Nanobody mutations at a mixed nonpolar and acidic site on a NuiA-like protein

A surface that sets oily side chains beside carboxylates poses a chemical problem: a binder must cover the former without stranding the latter away from water or a polar partner. The target, a sugar-non-specific nuclease inhibitor NuiA-like protein from Adhaeribacter, offers such a site, with nonpolar helix and strand residues bordered by acidic loops. All structures and outcomes described here are computational predictions, and none is an experimental measurement.

Target sequence: MAEVNAPAVDIFMKNLQERCEGLFYLSESEYPLEPIILEVSDTAAVTNADVLKLAGQPEDAPVEVVDLPYFLRNQTADVPDPDEFIQTMVQRFRDLQAFLLAQLQEVKVYRIGRREIQVYALGKLNQSQLAGFKTTSVET

Starting nanobody sequence: DVQLQASGGGSVQAGGSLRLSCVASQNVYIFRGLGWYRQVPGSQRERVALIFSGVTDYAGSVEGRFTISRDNAKNSIYLQMNNLKPEDSAVYYCRAVDDSSYWGQGTQVTVSS

Predicted structure:
């Protein structure tokens, strides 16, 4: 398969931006989902230390890695007696999750630090780029 | 087990204001949704204002007149109701929702012409 080229990357990022628009990750605070793309030398060789460096975090910051469905489990779960607004919001998170899992390889959610956890949901877009979203989870 | 205690209802003339309060027995930030619903006898309970996953939505009939807010430190949500109309008369219920739905007991709002 040919590598994803620059026009395809632009289309992916435009779609990602539209899908993240107006969505928040709910914790003890509410931070938006921010689309991101990161340059790496080889996506096949990315380590937690590489992600810490790209995120501007200390080399010894605690890192927890979870899968995307687990991370979004509370945003994608059914809601009892949903009204139209609730159902629309749940569907937007489900669609975003499905989009990322379909378009990226090996999606991982890196939870960095404590209390104000910096969250990087990243998958392999091609050999040199990771893409996804970042947000913050406040957990005291 | 989550308990919600709604208060602030009463009687007011059209054009007046009221502020409803709802106090939860535990932290409100853990809920996916927090909001206010109302019910007139013989009708279904309807959404008035809802904060869901950080996004706020209002029923069209109250937009611009009602404001929902929350205070996590006080485990509370509020509904500021301005420019009240007789058709706003109802029992107002607060709701907290995650994988279960929790309702307050309701507070009566009566708006006279």
């Amino acid at each position: 398969m040919a590598e994803v080229n620059a026009p395809a990357v632009d289309i992916f990022m435009k779609n990602l931006q539209e899908r993240c628009e107006g969505l928040f990750y709910l914790s003890e605070s509410e931070y938006p989902l921010e689309p991101i793309i990161l340059e790496v030398s080889d996506t096949a060789a990315v380590t937690n230390a590489d992600v810490l460096k790209l995120a501007g975090q200390p080399e010894d910051a605690p890192v927890e890695v979870v899968d995307l469905p687990y991370f979004l489990r509370n945003q994608t779960a059914d809601v009892p007696d949903p009204d139209e607004f609730i159902q629309t919001m749940v569907q937007r998170f489900r669609d975003l999750q499905a989009f990322l899992l379909a378009q990226l390889q090996e999606v991982k959610v890196y939870r960095i630090g404590r209390r104000e956890i910096q969250v990087y949901a990243l998958g392999k877009l091609n050999q040199s780029q990771l893409a996804g979203f970042k947000t913050t989870s406040v957990e005291t | 087990d989550v308990q919600l205690q709604a208060s602030g209802g009463g009687s007011v003339q059209a054009g007046g204001s009221l502020r409803l309060s709802c106090v939860a027995s535990q932290n409100v930030y853990i809920f996916r949704g927090l909001g206010w619903y109302r019910q007139v006898p013989g009708s279904q309970r309807e959404r008035v204002a809802l904060i869901f996953s950080g996004v706020t939505d209002y029923a069209g009939s109250v937009e611009g007149r009602f404001t929902i807010s929350r205070d996590n430190a006080k485990n509370s949500i509020y509904l500021q109701m301005n420019n009240l109309k007789p058709e706003d008369s109802a029992v107002y219920y607060c709701r907290a929702v995650d994988d279960s739905s929790y309702w307050g007991q309701g507070t009566q709002v009566t708006v006279s012409s």

Residues are numbered sequentially along each chain, not by an antibody scheme. Mutations are always in the binder, and each variant is compared with the parent sequence, the best design up to that point.

The variant F52→Y + S53→F + D57→E + D98→M is predicted to bind far worse. In the parent, binder F52 in CDR2 rests against target V79, F85, I86, M89 and V90, and binder D57 touches target F85, while positions 53 and 98 are marginal. The variant has no reliably modelled placement. A hydroxyl may be unwelcome among such nonpolar neighbours, but the mutations cannot be judged separately.

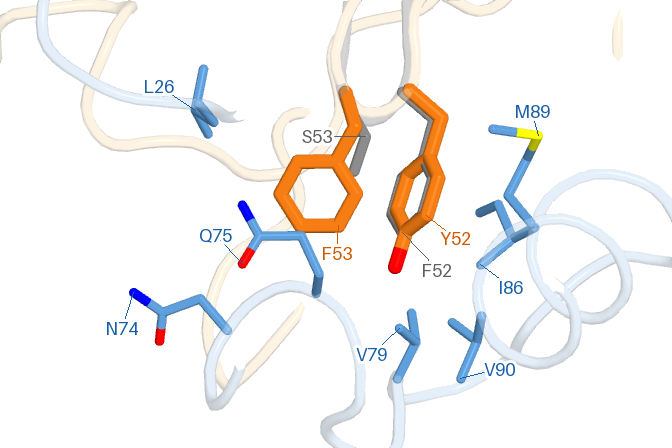
F52→Y + S53→F near target L26, Q75, V79, I86 and M89, with old side chains gray, new ones orange and target residues blue. The close-ups each come from a single predicted structure, whose polar contacts are dashed; the text follows the consensus of the predictions, so the two can differ.

With S53→E + G54→R, the nanobody is predicted to bind better. Both CDR2 positions only graze the target in the parent. Binder E53 now meets target Q75, while binder R54 lies against target F24, forms a salt bridge with target E30 and hydrogen-bonds to the backbone of target S27. The longer polar side chains plausibly reach partners that serine and glycine cannot. Both mutations enter the parent sequence.

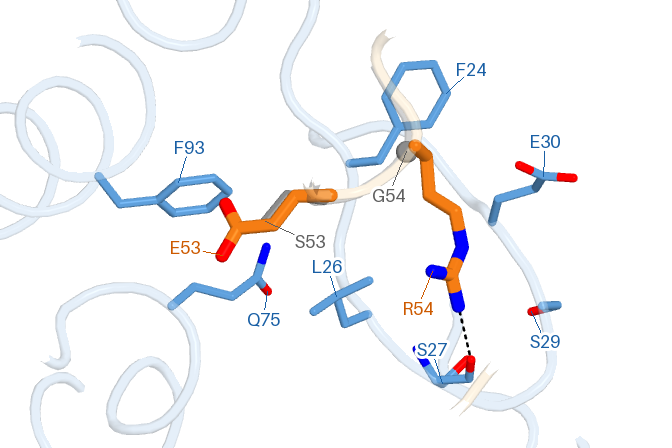
S53→E + G54→R beside target F24, S27, E30 and Q75.

Y29→G + F52→W gives a variant predicted to bind far worse. Glycine gives up the contact between CDR1 and target E28. Tryptophan keeps most of the nonpolar neighbours of binder F52 but loses target V90, and binder R32 loses its backbone hydrogen bonds to target Q75 and A77. The larger ring may seat differently and disturb R32, although the glycine could also contribute. The parent is retained.

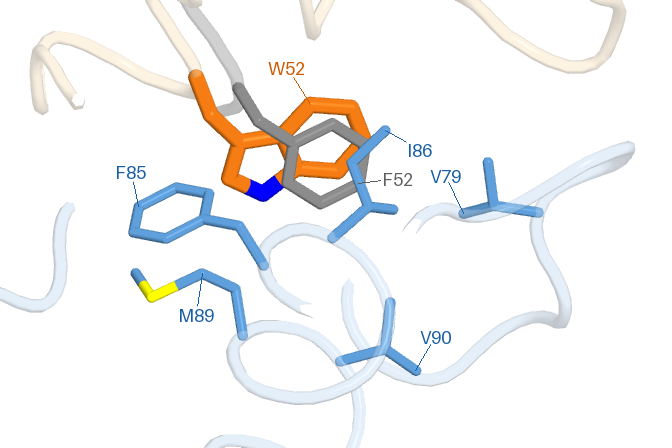
F52→W among target V79, F85, I86, M89 and V90.

The combination R32→M + D57→G + D98→Y + S100→A is predicted to bind far worse, and its position on the target is uncertain. Binder R32, in CDR1, ordinarily touches target L26 and Q75 and hydrogen-bonds to the backbone of target N74, Q75 and A77. Methionine has no side-chain donors for these bonds, a likely cost. Glycine also removes the side chain beside target F85, whereas the two CDR3 positions have little contact to lose.

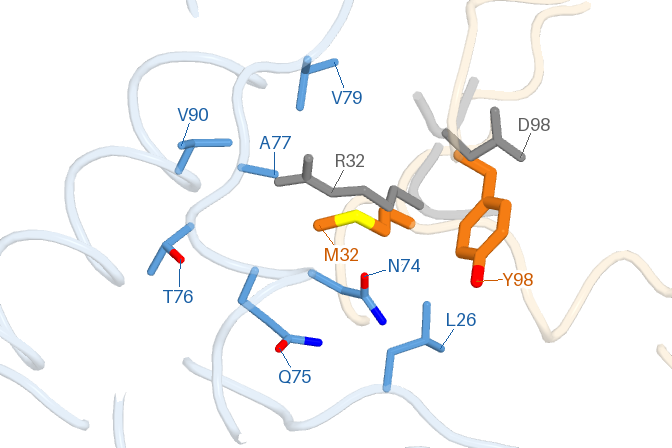
R32→M + D98→Y with target L26, N74, Q75, A77 and V79.

V55→P + R95→N is also predicted to bind far worse, with no dependable model of the complex. In the parent, binder V55 covers target F24, F85 and M89, and binder R95 in CDR3 hydrogen-bonds to the backbone of target P80 and D81. Proline may distort CDR2, and asparagine is probably too short to stand in for arginine. Either could account for the result.

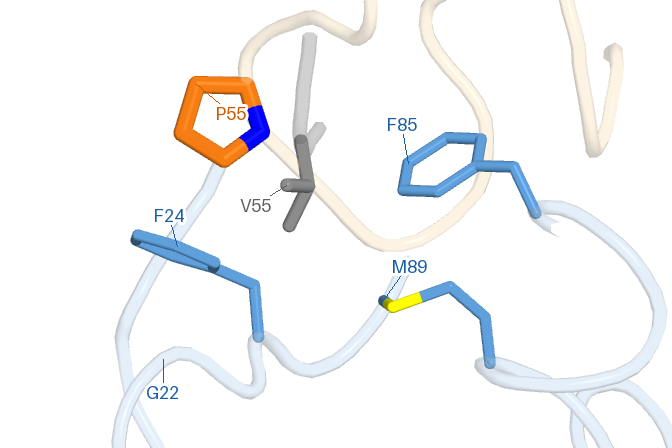
V55→P laid onto the earlier design's pose, near target F24, F85 and M89.

A variant carrying Y29→N + F52→K + R54→A + R95→Y is predicted to bind far worse. No trustworthy arrangement emerges, so the explanation rests on the parent's contacts. Lysine would bring a charge into the nonpolar patch around binder F52, and the mutations remove the arginines that bond to target S27, E30, P80 and D81, along with the ring beside target E28. The parent is unchanged.

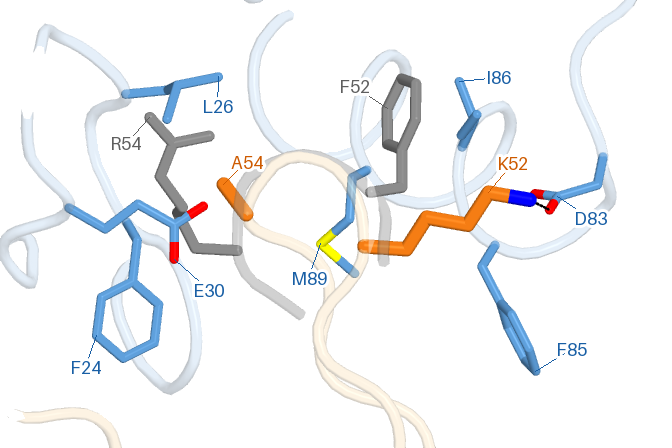
F52→K + R54→A with target F24, E30, F85, I86 and M89.

With I30→R + E53→A + R54→G + S100→D, the design is predicted to bind worse. Alanine loses the contact with target Q75, and glycine loses the salt bridge to target E30 and the bond to target S27. Binder position 30 stays off the interface, and position 100 still only brushes target P80. Binder R32 and V97 also shed some packing. The CDR2 losses offer a plausible explanation, without showing which matters more.

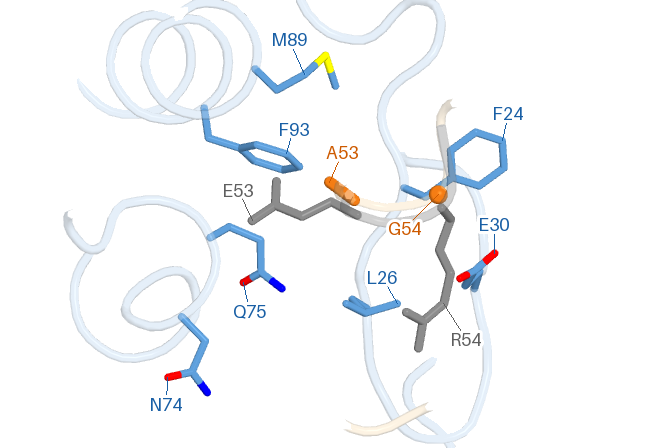
E53→A + R54→G near target F24, E30, Q75 and F93.

The pair Y29→R + D98→W is predicted to bind worse. Despite its complementary charge, binder R29 only skims target E28, against which the tyrosine had rested. Binder W98 finds no steady partner, and its CDR3 neighbours V97 and S101 lose contact with target P80. An extra hydrogen bond from binder R54 to the backbone of target E30 apparently does not compensate.

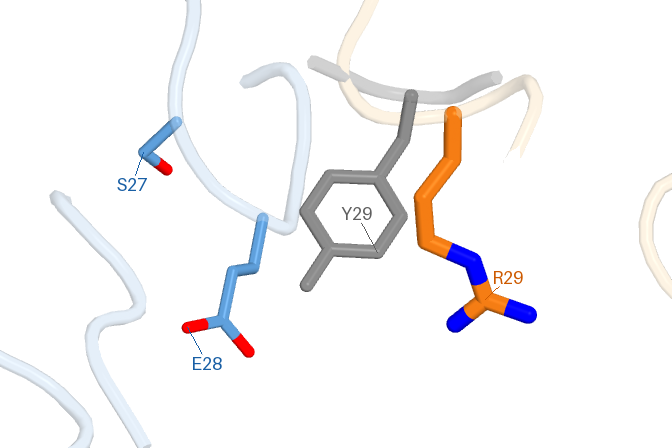
Y29→R beside target S27 and E28.

For Y29→F + S101→D, the variant is predicted to bind better. Phenylalanine keeps the contact with target E28, suggesting that the tyrosine hydroxyl is dispensable. Binder D101 touches target P80, as serine did, but brings its negative charge close to target D81, which would usually be unfavorable. The contacts do not explain the gain. This variant becomes the parent sequence.

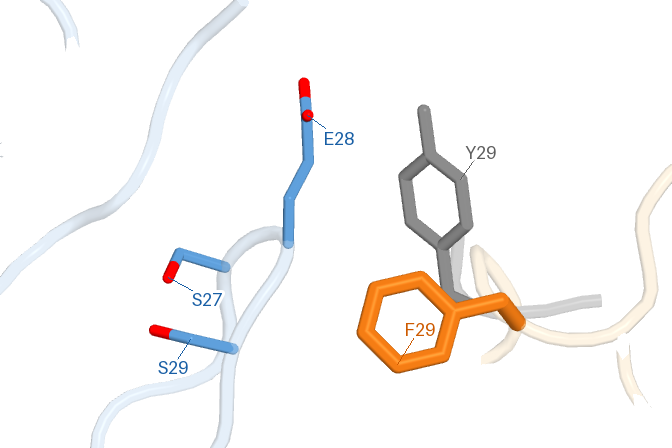
Y29→F beside target S27, E28 and S29.

D57→T + D101→F is predicted to bind worse. Threonine still touches target F85, and phenylalanine lies against target P80 and D81, removing the like-charge pairing. Elsewhere, binder L50 loses target F85, and binder V97 exchanges target P80 for I86. This rearranged packing may outweigh any electrostatic relief, and neither mutation is kept.

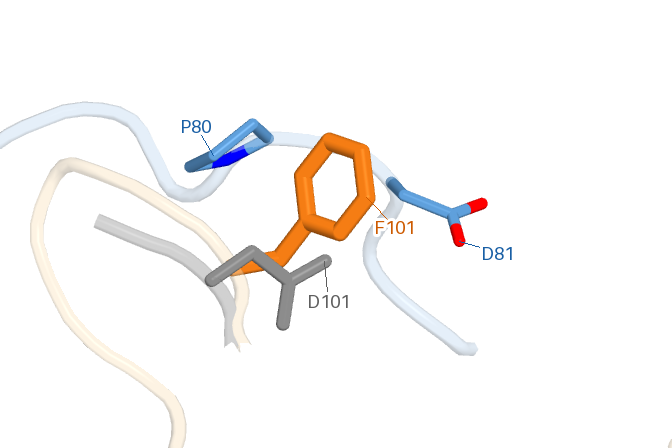
D101→F next to target P80 and D81.

The double mutant R32→G + F52→S is predicted to bind far worse and cannot be placed on the target with confidence. It removes both the arginine that bonds to the backbone of target N74, Q75 and A77 and the ring that covers the nonpolar patch around target I86. Such small replacements presumably cannot perform either role.

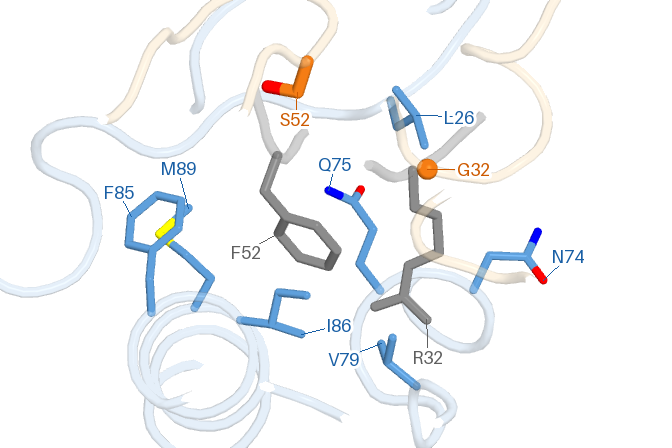
R32→G + F52→S laid onto the earlier design's pose, with target N74, Q75, V79, F85, I86 and M89.

With R32→I + R54→H + V55→I + D101→T, the nanobody is predicted to bind far worse, again without a reliable placement. Isoleucine cannot reproduce the side-chain hydrogen bonds of binder R32, consistent with the methionine and glycine variants. The other mutations alter side chains that touch target F24, E30, F85 and P80, and their share of the loss is unresolved.

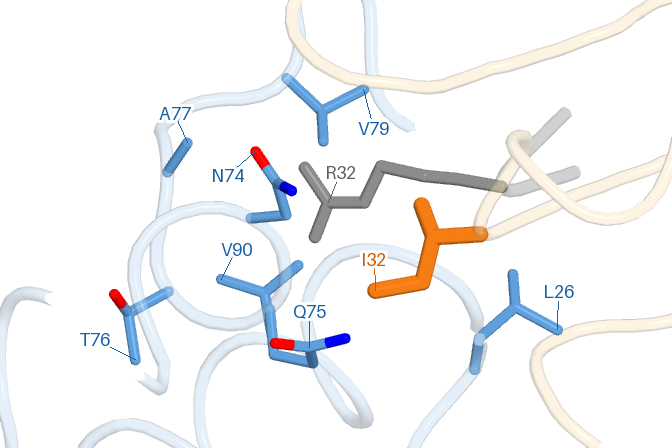
R32→I with target L26, N74, Q75 and A77.

V28→T + R54→G + D57→N + D98→S yields a variant predicted to bind better. Binder position 28 makes no steady contact, N57 touches target F85 as the aspartate did, and S98 stays peripheral. Glycine gives up the packing of binder R54 and its bond to target S27; the salt bridge to target E30 is already absent in this parent. No new contact at these positions explains the gain, although removing two carboxylates near an acidic target may help. R54 thus appears dispensable here, with binder E53 in place. All four mutations are carried forward.

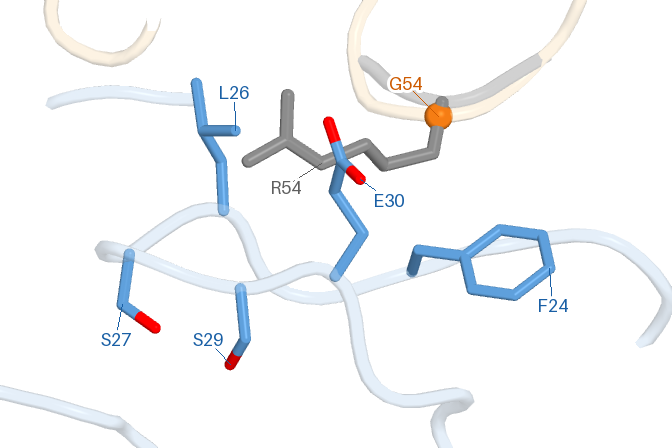
R54→G near target F24, L26, S27 and E30.

The variant F29→I + L50→S is predicted to bind worse. Isoleucine maintains contact with target E28, but serine scarcely reaches target F85 and loses target I86, both of which the leucine had covered. Binder E53 also loses its packing against target Q75. Reduced cover of the nonpolar helix face is a likely cause, though it is not isolated.

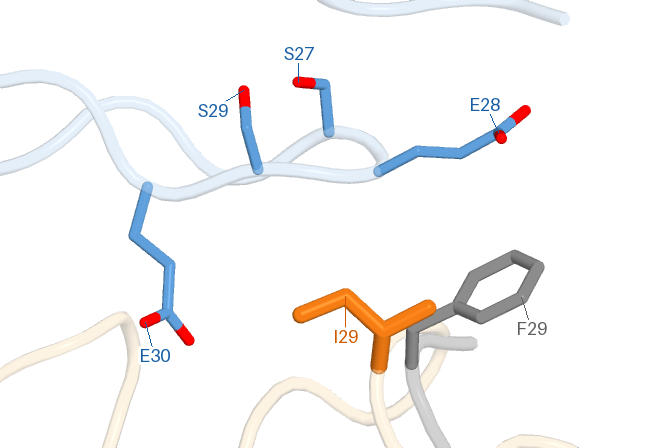
F29→I beside target S27, E28 and E30.

F29→Y + F52→I is predicted to bind far worse. Tyrosine touches target S27 as well as E28, while isoleucine keeps target F85, I86 and M89 but no longer reaches V79 or V90. Binder E53 loses a hydrogen bond to target Q75, and the packing of binder R32 and R47 shifts. Because earlier parents tolerate tyrosine at position 29, incomplete filling at position 52 is the more probable cause. The parent is retained.

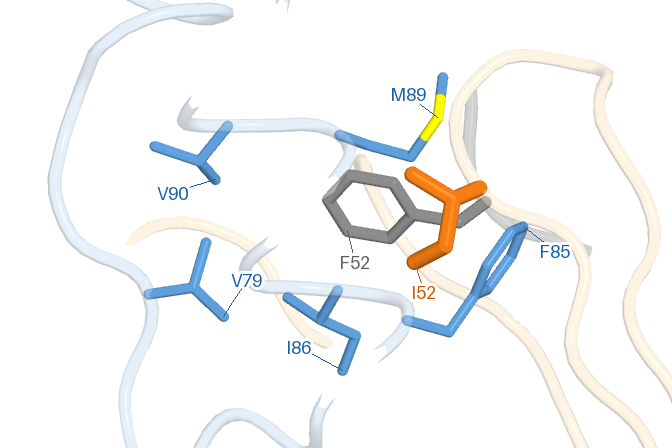
F52→I among target V79, F85, I86, M89 and V90.

The best design overall carries V28→T + Y29→F + S53→E + D57→N + D98→S + S101→D, with position 54 back at glycine. It is predicted to bind far better than the starting nanobody, and its interface is modelled with confidence.

Final sequence: DVQLQASGGGSVQAGGSLRLSCVASQNTFIFRGLGWYRQVPGSQRERVALIFEGVTNYAGSVEGRFTISRDNAKNSIYLQMNNLKPEDSAVYYCRAVSDSDYWGQGTQVTVSS

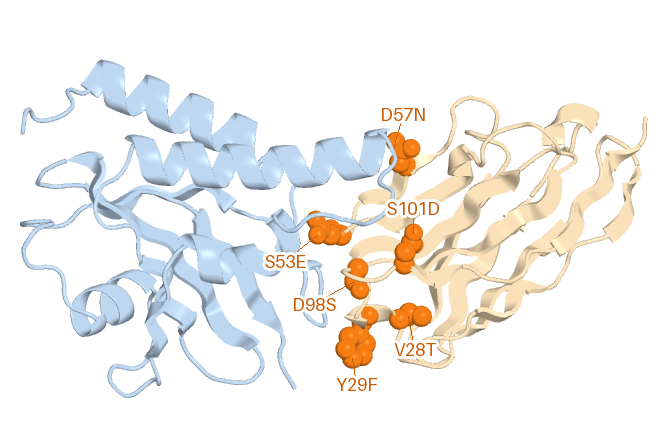
The whole final complex, with the target pale blue, the binder pale orange and side chains that differ from the start as orange spheres.

For this target, the predictions favor a nonpolar centre surrounded by long polar side chains. Binder F52 covers target V79, F85, I86, M89 and V90, flanked by aliphatic L50 and V55, while binder V97 meets target V79 and P80. Binder R32 and R95 supply hydrogen bonds to the target backbone at N74, Q75, A77, P80 and D81. At the rim, the favored design has phenylalanine at position 29 against target E28, glutamate at 53 bonded to target Q75, and small polar residues at 57 and 98. Framework Y37 and R47 engage target D83, and framework R70 pairs with target E30, although these positions are not varied.

The predictions argue against replacing binder F52, R32 or R95, shrinking L50, putting proline at 55, or adding bulk at 98 or 101. Each such change is tested only alongside others, so these cautions are inferences. Charge matching alone is a poor guide, since the favored design lacks an arginine at position 54 near target E30 and keeps binder D101 beside target D81.